# Editing a nanobody against a Buttiauxella noackiae protein

The target was a putative inner membrane protein from Buttiauxella noackiae.

Target sequence: MRFQSDVKHAIKVIGNEIVKSQDSFLVIKKNGQSIDLIQDNQVAFLKKGMITLHRVDDGMLTNYIKAPAIIGLGHVCDSNLNHFIQCETECSMWVVDTKVMFDIFSEKDLWKNAFFIIRKYLYLFLT

Starting nanobody, numbered sequentially rather than by an antibody scheme: EVQLVESGGGLVQAGGSLRLSCVASGISLGAGATAWYRQPPGNERDWVATINNVGKFYADSVKGRFTVSRDNAKNTLYLQMNSLEPEDTATYYCWDQPNGIWGQGTLVTVSS

Backbone model:
């Protein structure tokens, strides 16, 4: 489908820009470790692994996301997300501050690409 | 010659403190992110802490106990480790992200 192709392309382009940024950093997390991007206002490019989404209220597993993916952009639209994220495998991810990410989107003309990612992942965090 | 040299490791009792240093030569640590990783005996390398020009970031297992800092004039990365636990036993490595370079490591052993 055309939207899935656009999302895949956007992940590749934005992921490359995150990896190139001097303000990003690599983190490796083990199976079972949690990821908290909202507290630190961060975006992550998940380069390897798989993560699960869980409702905060009851811990219910609601979704899976496989690498490659960009996570954490959803709080652009909603700062009150009711899910937490865990690694289901060993995960490698590049982490960047949200303000730096927005500067990259503006400087490199990537807001259209960011829109495809936000639209895709917003549904996963609203259920 | 480009290298990162860690020091300050050793044997310490649980509840104790250690301060690790990583001195860089041939490169500038202030150019980007620099980090501490650790490798427990027989296990994979784990992220511990990162400092960049935006801030300081920590693995959940060390938050509140460890503090990363960097002195760009001395080209040195530090890790202050407090309230050490036996699970903190590992070889600690300095990593410079812009250049992709690892140090040789310094062993920290925490006894109960």
């Amino acid at each position: 489908m055309r939207f899935q192709s656009d999302v895949k392309h956007a992940i590749k382009v934005i992921g490359n820009e995150i990896v190139k940024s001097q303000d990003s950093f690599l983190v490796i997390k083990k199976n079972g470790q949690s990821i908290d991007l909202i507290q630190d206002n961060q975006v992550a490019f998940l380069k390897k692994g798989m993560i699960t989404l869980h409702r905060v209220d009851d811990g219910m597993l609601t979704n899976y996301i496989k690498a490659p993916a960009i996570i954490g952009l959803g709080h652009v639209c909603d700062s009150n997300l009711n899910h937490f994220i865990q690694c289901e495998t060993e995960c490698s991810m590049w982490v960047v501050d949200t303000k730096v990410m927005f500067d990259i989107f503006s400087e490199k003309d990537l807001w259209k690409n960011a829109f495809f990612i936000i639209r895709k992942y917003l549904y996963l965090f609203l259920t | 010659e480009v290298q990162l040299v860690e020091s300050g490791g050793g044997l310490v009792q649980a509840g104790g403190s250690l301060r690790l240093s990583c001195v860089a030569s041939g490169i500038s640590l202030g150019a980007g992110a620099t980090a501490w990783y650790r490798q427990p005996p027989g296990n994979e390398r784990d992220w511990v802490a990162t400092i960049n020009n935006v801030g300081k970031f920590y693995a959940d297992s060390v938050k509140g106990r460890f503090t990363v800092s960097r002195d760009n004039a001395k080209n040195t990365l530090y890790l202050q480790m407090n309230s050490l636990e036996p699970e903190d036993t590992a070889t600690y490595y300095c990593w410079d992200q812009p250049n992709g370079i690892w140090g040789q490591g310094t062993l920290v052993t925490v006894s109960s």

Every structure and binding outcome here was predicted by computation, not measured.

1. The first mutant changed the binder's asparagine 52 to leucine, in CDR2, and predicted binding appeared diminished. Asn52 had hydrogen-bonded to the backbone of the target's Asp23. A leucine side chain cannot make that bond, which may be why the mutant could not be placed reliably on the target.

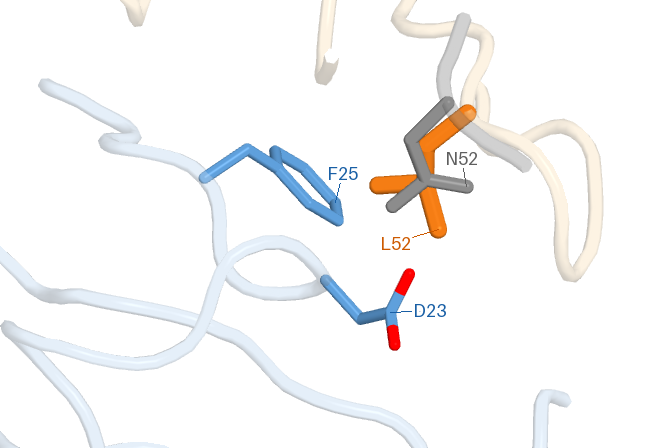
Asparagine 52 to leucine near Asp23 and Phe25, with the old side chain gray, the new one orange and target residues blue. The close-ups each come from a single predicted structure, whose polar contacts are dashed; the text goes by what most predictions agree on, which may be fewer bonds.

2. The binder bearing phenylalanine 57 to leucine, also in CDR2, was predicted to engage the target less tightly than the running best, still the starting design. The ring had rested against the target's Phe25 and Gln42. Leucine perhaps fitted there poorly, though its placement was too uncertain to tell.

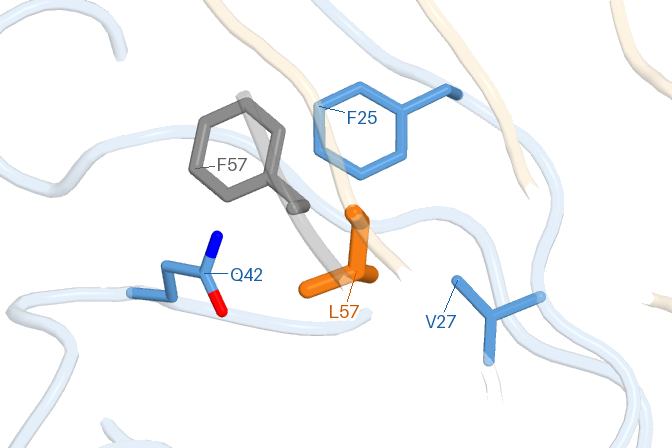
Phenylalanine 57 to leucine, beside target Phe25, Val27 and Gln42.

3. In the mutant combining alanine 33 to threonine in CDR1 with glutamine 97 to phenylalanine in CDR3, modelled binding was weaker than in the running best. Ala33 had only grazed the target, whereas Gln97 had hydrogen-bonded to the backbone of target Ser24 and Leu26 and leaned on Phe25 and Trp94. No dependable complex emerged, and neither edit could be blamed alone.

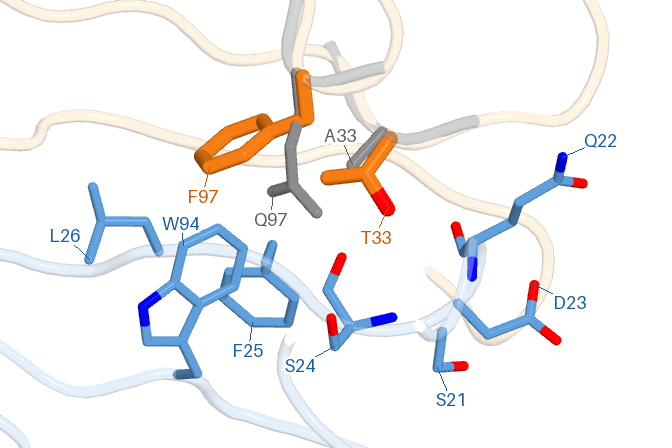
Glutamine 97 to phenylalanine and alanine 33 to threonine, overlaid on the earlier pose near target Gln22, Ser24 and Trp94.

4. Relative to the running best, alanine 33 to serine with threonine 50 to lysine was expected to bind worse. Thr50, in CDR2, had sat against the target's Phe25. A long, charged lysine may have suited that aromatic surface badly, but the pose was uncertain and the serine could have contributed.

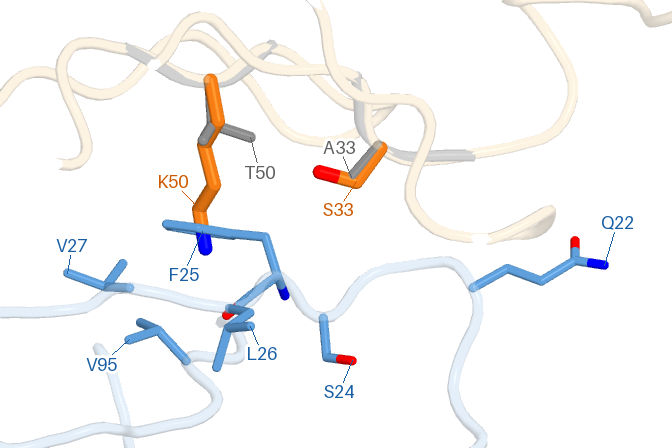
Threonine 50 to lysine and alanine 33 to serine, overlaid on the earlier pose near target Ser24, Phe25 and Val27.

5. The prediction for glutamine 97 to valine was that it weakened binding. The mutant found no convincing position on the target. Short, branched and nonpolar, valine presumably could not replace glutamine's hydrogen bonds to the target backbone.

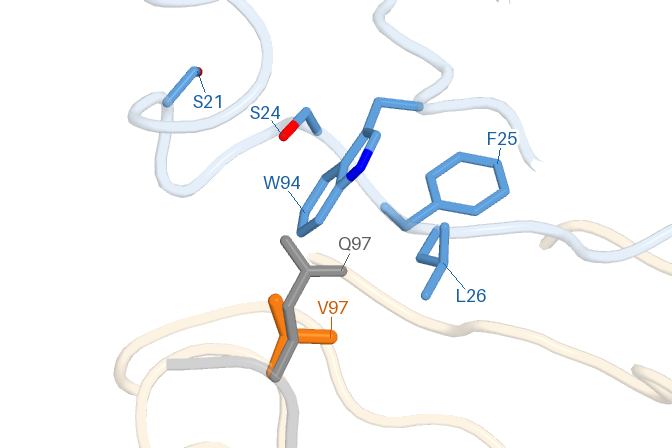
Glutamine 97 to valine, overlaid on the earlier pose near target Ser24, Leu26 and Trp94.

6. When the binder underwent asparagine 53 to threonine in CDR2 and glutamine 97 to phenylalanine, its complex was predicted to form less readily. Asn53 had merely brushed the target's Asp23, so losing the polar tip of Gln97 seemed the likelier cause. With paired edits and no trustworthy structure, that remained an inference.

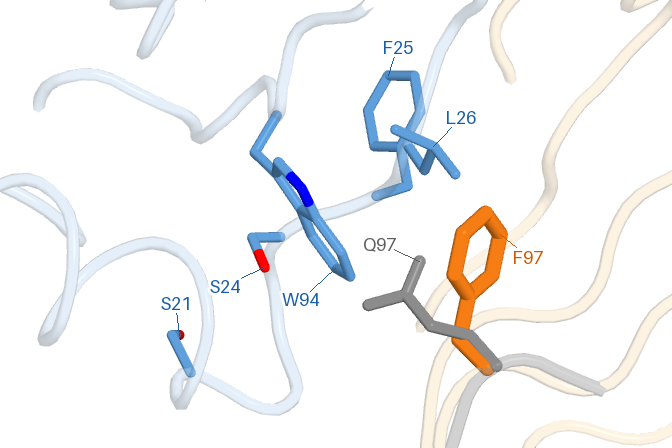
Glutamine 97 to phenylalanine, overlaid on the earlier pose near target Ser24, Phe25 and Leu26.

7. In the presence of asparagine 52 to tyrosine, computed binding appeared diminished. The binder's placement was again unclear. Tyrosine can hydrogen-bond, but its hydroxyl lies at the end of a bulky ring, probably too far out to copy asparagine's bond to the backbone of target Asp23.

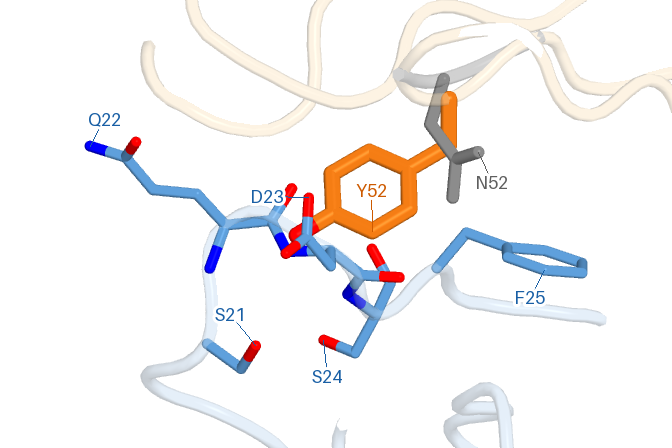
Asparagine 52 to tyrosine, overlaid on the earlier pose near target Gln22, Asp23 and Phe25.

8. The binder bearing glutamine 97 to leucine was predicted to hold the target less tightly than the running best. It gave no reliable pose. Leucine is close to glutamine in size, suggesting that bulk alone could not replace hydrogen bonding here. The starting design remained the running best.

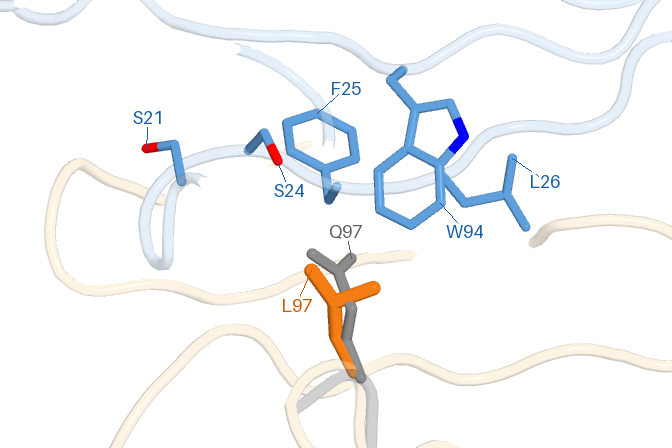
Glutamine 97 to leucine, overlaid on the earlier pose near target Ser24, Leu26 and Trp94.

9. In the mutant pairing alanine 31 to threonine in CDR1 with phenylalanine 57 to serine, predicted binding was far stronger than in the running best. Thr31, like alanine, only skimmed the target's Gln22. Ser57 kept contact with target Phe25 and hydrogen-bonded to Gln42, where the ring had simply packed. Elsewhere, the binder's Ala33 gained a backbone-to-backbone hydrogen bond with target Gln22, and both Ala33 and Asn52 settled against target Asp23. The binder gave up the packing of Asp46 on target Lys30 and of Val54 on Asp23, along with Gln97's bond to the Ser24 backbone. The smaller serine may have let the loops reseat, although neither edit was tested alone. Both were carried forward.

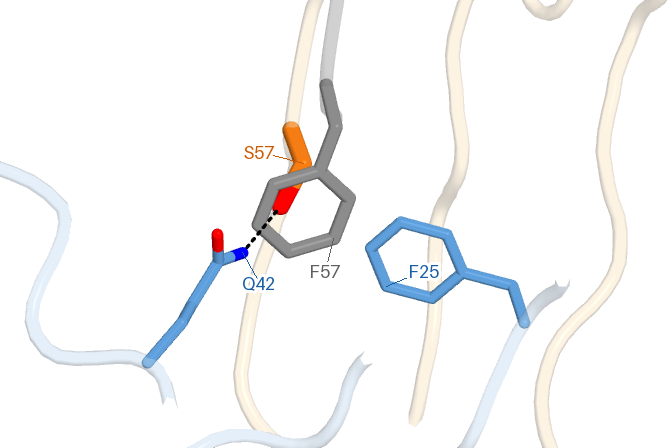
Phenylalanine 57 to serine, beside target Phe25 and Gln42.

10. Relative to this new running best, glycine 32 to arginine in CDR1 with asparagine 53 to isoleucine was expected to bind far worse. Gly32 had lightly touched target Gln22 and Asp23, and Asn53 had by now formed hydrogen bonds with Asp23. The model settled on no clear arrangement, leaving crowding by arginine and lost polarity at 53 both plausible.

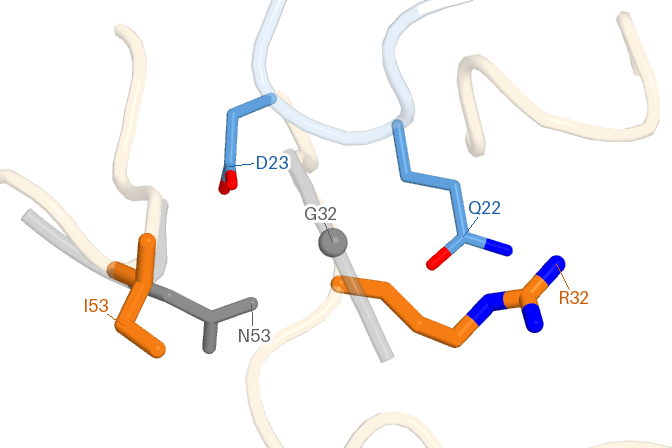
Asparagine 53 to isoleucine and glycine 32 to arginine, overlaid on the earlier pose near target Gln22 and Asp23.

11. The prediction for tryptophan 95 to leucine, in CDR3, was that it greatly weakened binding. Trp95 had lain against the target's Phe25 and Trp94, and the mutant could not be positioned with confidence. Leucine, though hydrophobic, probably lacked the broad, flat face those aromatic neighbours favored.

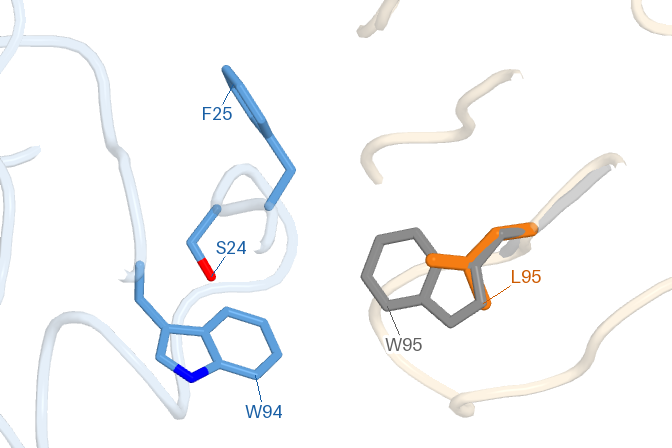
Tryptophan 95 to leucine, overlaid on the earlier pose near target Phe25 and Trp94.

12. When the binder underwent serine 28 to threonine, in CDR1, its complex was predicted to form more readily. Neither residue made lasting contact with the target, so the contacts did not explain the gain. Thr28 joined Thr31 and Ser57 in the running best.

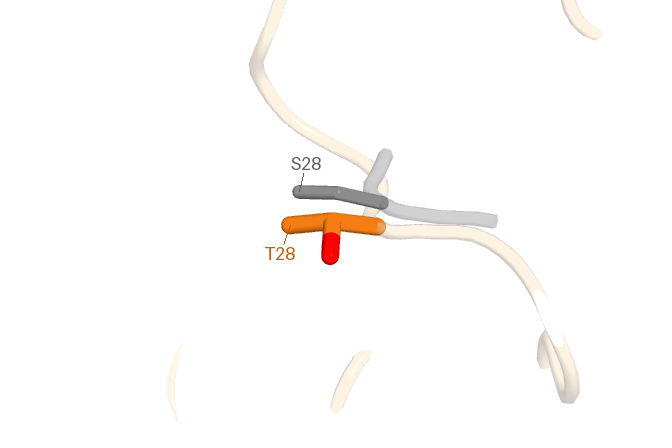
Serine 28 to threonine, with no target residue close enough to draw.

13. In the presence of serine 57 to tyrosine, modelled binding appeared sharply diminished. Tyrosine packed against target Phe25, Gln42 and Asp97 and hydrogen-bonded to Asp97, but serine's bond to Gln42 vanished and the binder shifted. Its Asp46 gained contacts with target Lys30 and Gln33, and its Val54 with Asp23. Meanwhile, its Ala33 lost the backbone bond to target Gln22, and neither Ala33 nor Asn52 still packed against Asp23. The ring apparently disturbed a seating worth more than the new contacts.

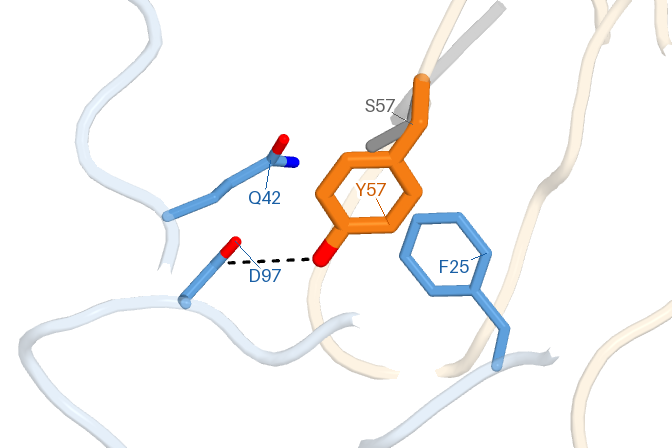
Serine 57 to tyrosine, beside target Phe25, Gln42 and Asp97.

14. The binder bearing glycine 32 to tyrosine and valine 54 to lysine was predicted to engage the target far less tightly than the running best. Val54, in CDR2, had rested on the target's Asp97. Lysine might have paired with that acid, yet no credible complex appeared. Either larger side chain could have crowded the interface.

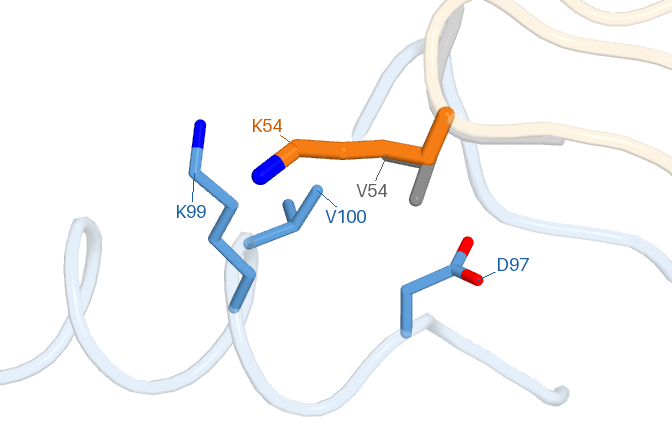
Valine 54 to lysine, overlaid on the earlier pose near target Asp97, Lys99 and Val100.

15. In the asparagine 53 to glutamate mutant, computed binding was much weaker than in the running best. Asn53 had nestled against the target's Asp23, hydrogen-bonding through both backbone and side chain. The new pose was unresolved, but repulsion between glutamate and aspartate was a reasonable inference.

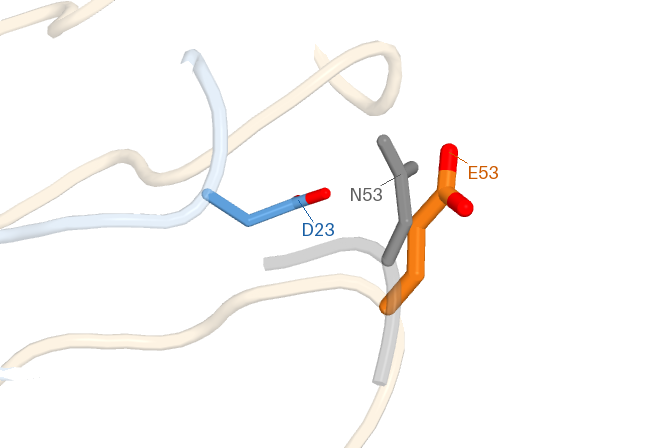
Asparagine 53 to glutamate, beside target Asp23.

16. Relative to the running best, asparagine 52 to glycine with glutamine 97 to arginine was expected to bind far worse. Asn52 had hydrogen-bonded to the target's Asp23 backbone and to its Asp97. The binder's Gln97 had by this stage bonded to target Ser24 and the backbone of Val19 and Ser21, while touching Gln22. Glycine removed a bridging side chain, but without a dependable structure or separate tests, arginine's share was unknown.

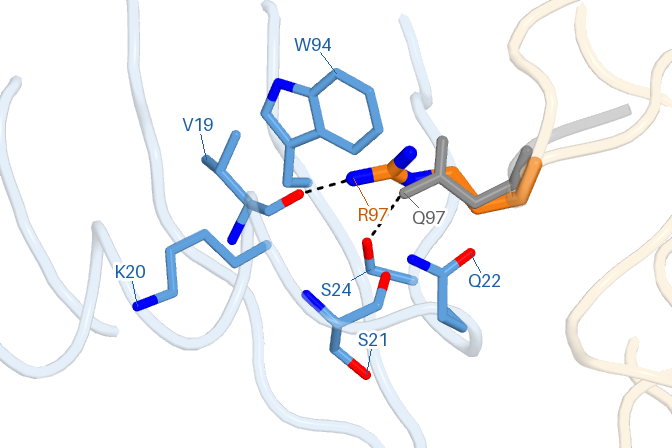
Glutamine 97 to arginine, near target Val19, Ser21, Gln22 and Ser24.

17. The prediction for glutamine 97 to lysine was that it strengthened binding. Lysine kept the hydrogen bonds to target Val19, Ser21 and Ser24 and the contact with Gln22, and added packing against Trp94. Its amino group probably suited the backbone oxygens while its long carbon chain met the ring. Lys97 entered the running best.

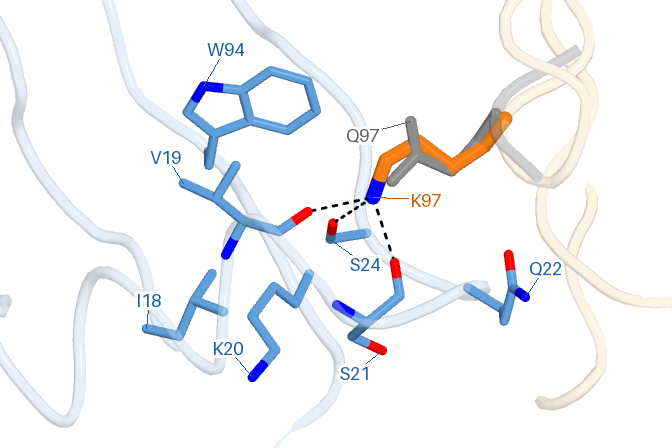
Glutamine 97 to lysine, near target Val19, Ser21, Ser24 and Trp94.

18. When the binder underwent tryptophan 95 to asparagine and lysine 97 to asparagine, its complex was predicted to form less readily. Unlike tryptophan, Asn95 had no steady hold on the target. Asn97 hydrogen-bonded to target Ser21 and Ser24 but lost Val19, Gln22 and Trp94. Reduced packing at either position could have been responsible, and neither edit was kept.

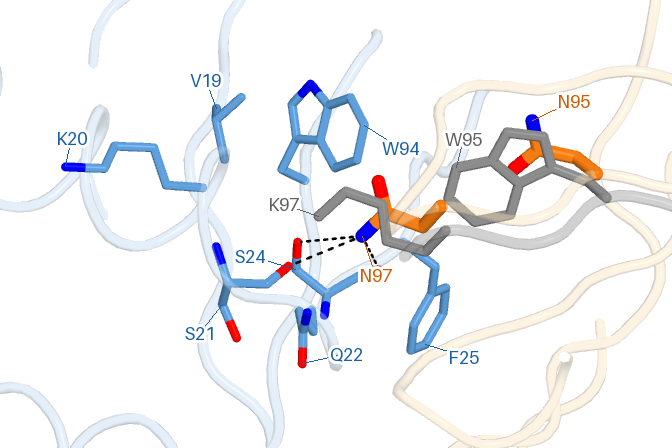
Lysine 97 to asparagine and tryptophan 95 to asparagine, near target Ser21, Ser24, Phe25 and Trp94.

The overall best design carried serine 28 to threonine, alanine 31 to threonine, phenylalanine 57 to serine and glutamine 97 to lysine. It was predicted to bind far better than the start, with a confidently modelled interface.

Final sequence: EVQLVESGGGLVQAGGSLRLSCVASGITLGTGATAWYRQPPGNERDWVATINNVGKSYADSVKGRFTVSRDNAKNTLYLQMNSLEPEDTATYYCWDKPNGIWGQGTLVTVSS

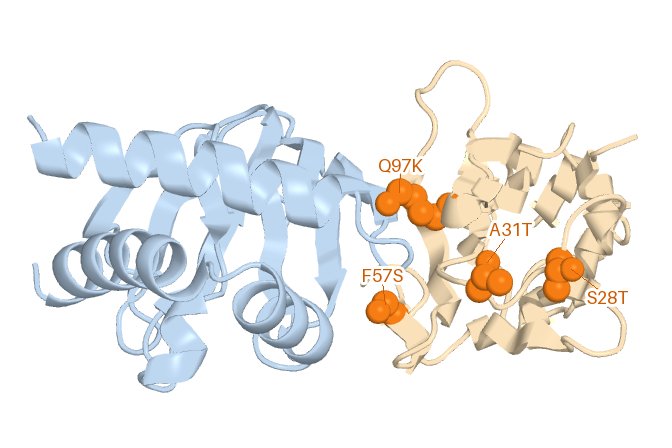
The whole final complex, with the target pale blue, the binder pale orange and side chains that differ from the start as orange spheres.

The predictions favored a binder that met the target's Ser21 to Ser24 loop with hydrogen bonds and covered its Phe25 and Trp94. In CDR3, that meant a broad aromatic at 95 and a long, flexible hydrogen-bond donor at 97, with lysine faring best. In CDR2, it meant asparagines at 52 and 53 facing target Asp23, and probably a small polar residue at 57 facing Gln42. Compact residues remained at 32, 33, 50 and 54, though these were only edited in pairs, and the benefit of Thr28 went unexplained.

The unedited framework also contributed in the model. Tyr37 bonded to the backbone of target Leu26, Trp47 covered Phe25 and Val27, and Asp46 and Asp60 formed salt bridges with target Lys30 and Lys29, respectively.

The predictions argued against nonpolar side chains at binder position 97, leucine or tyrosine at 52 or 57, a negative charge at 53, and shrinking Trp95.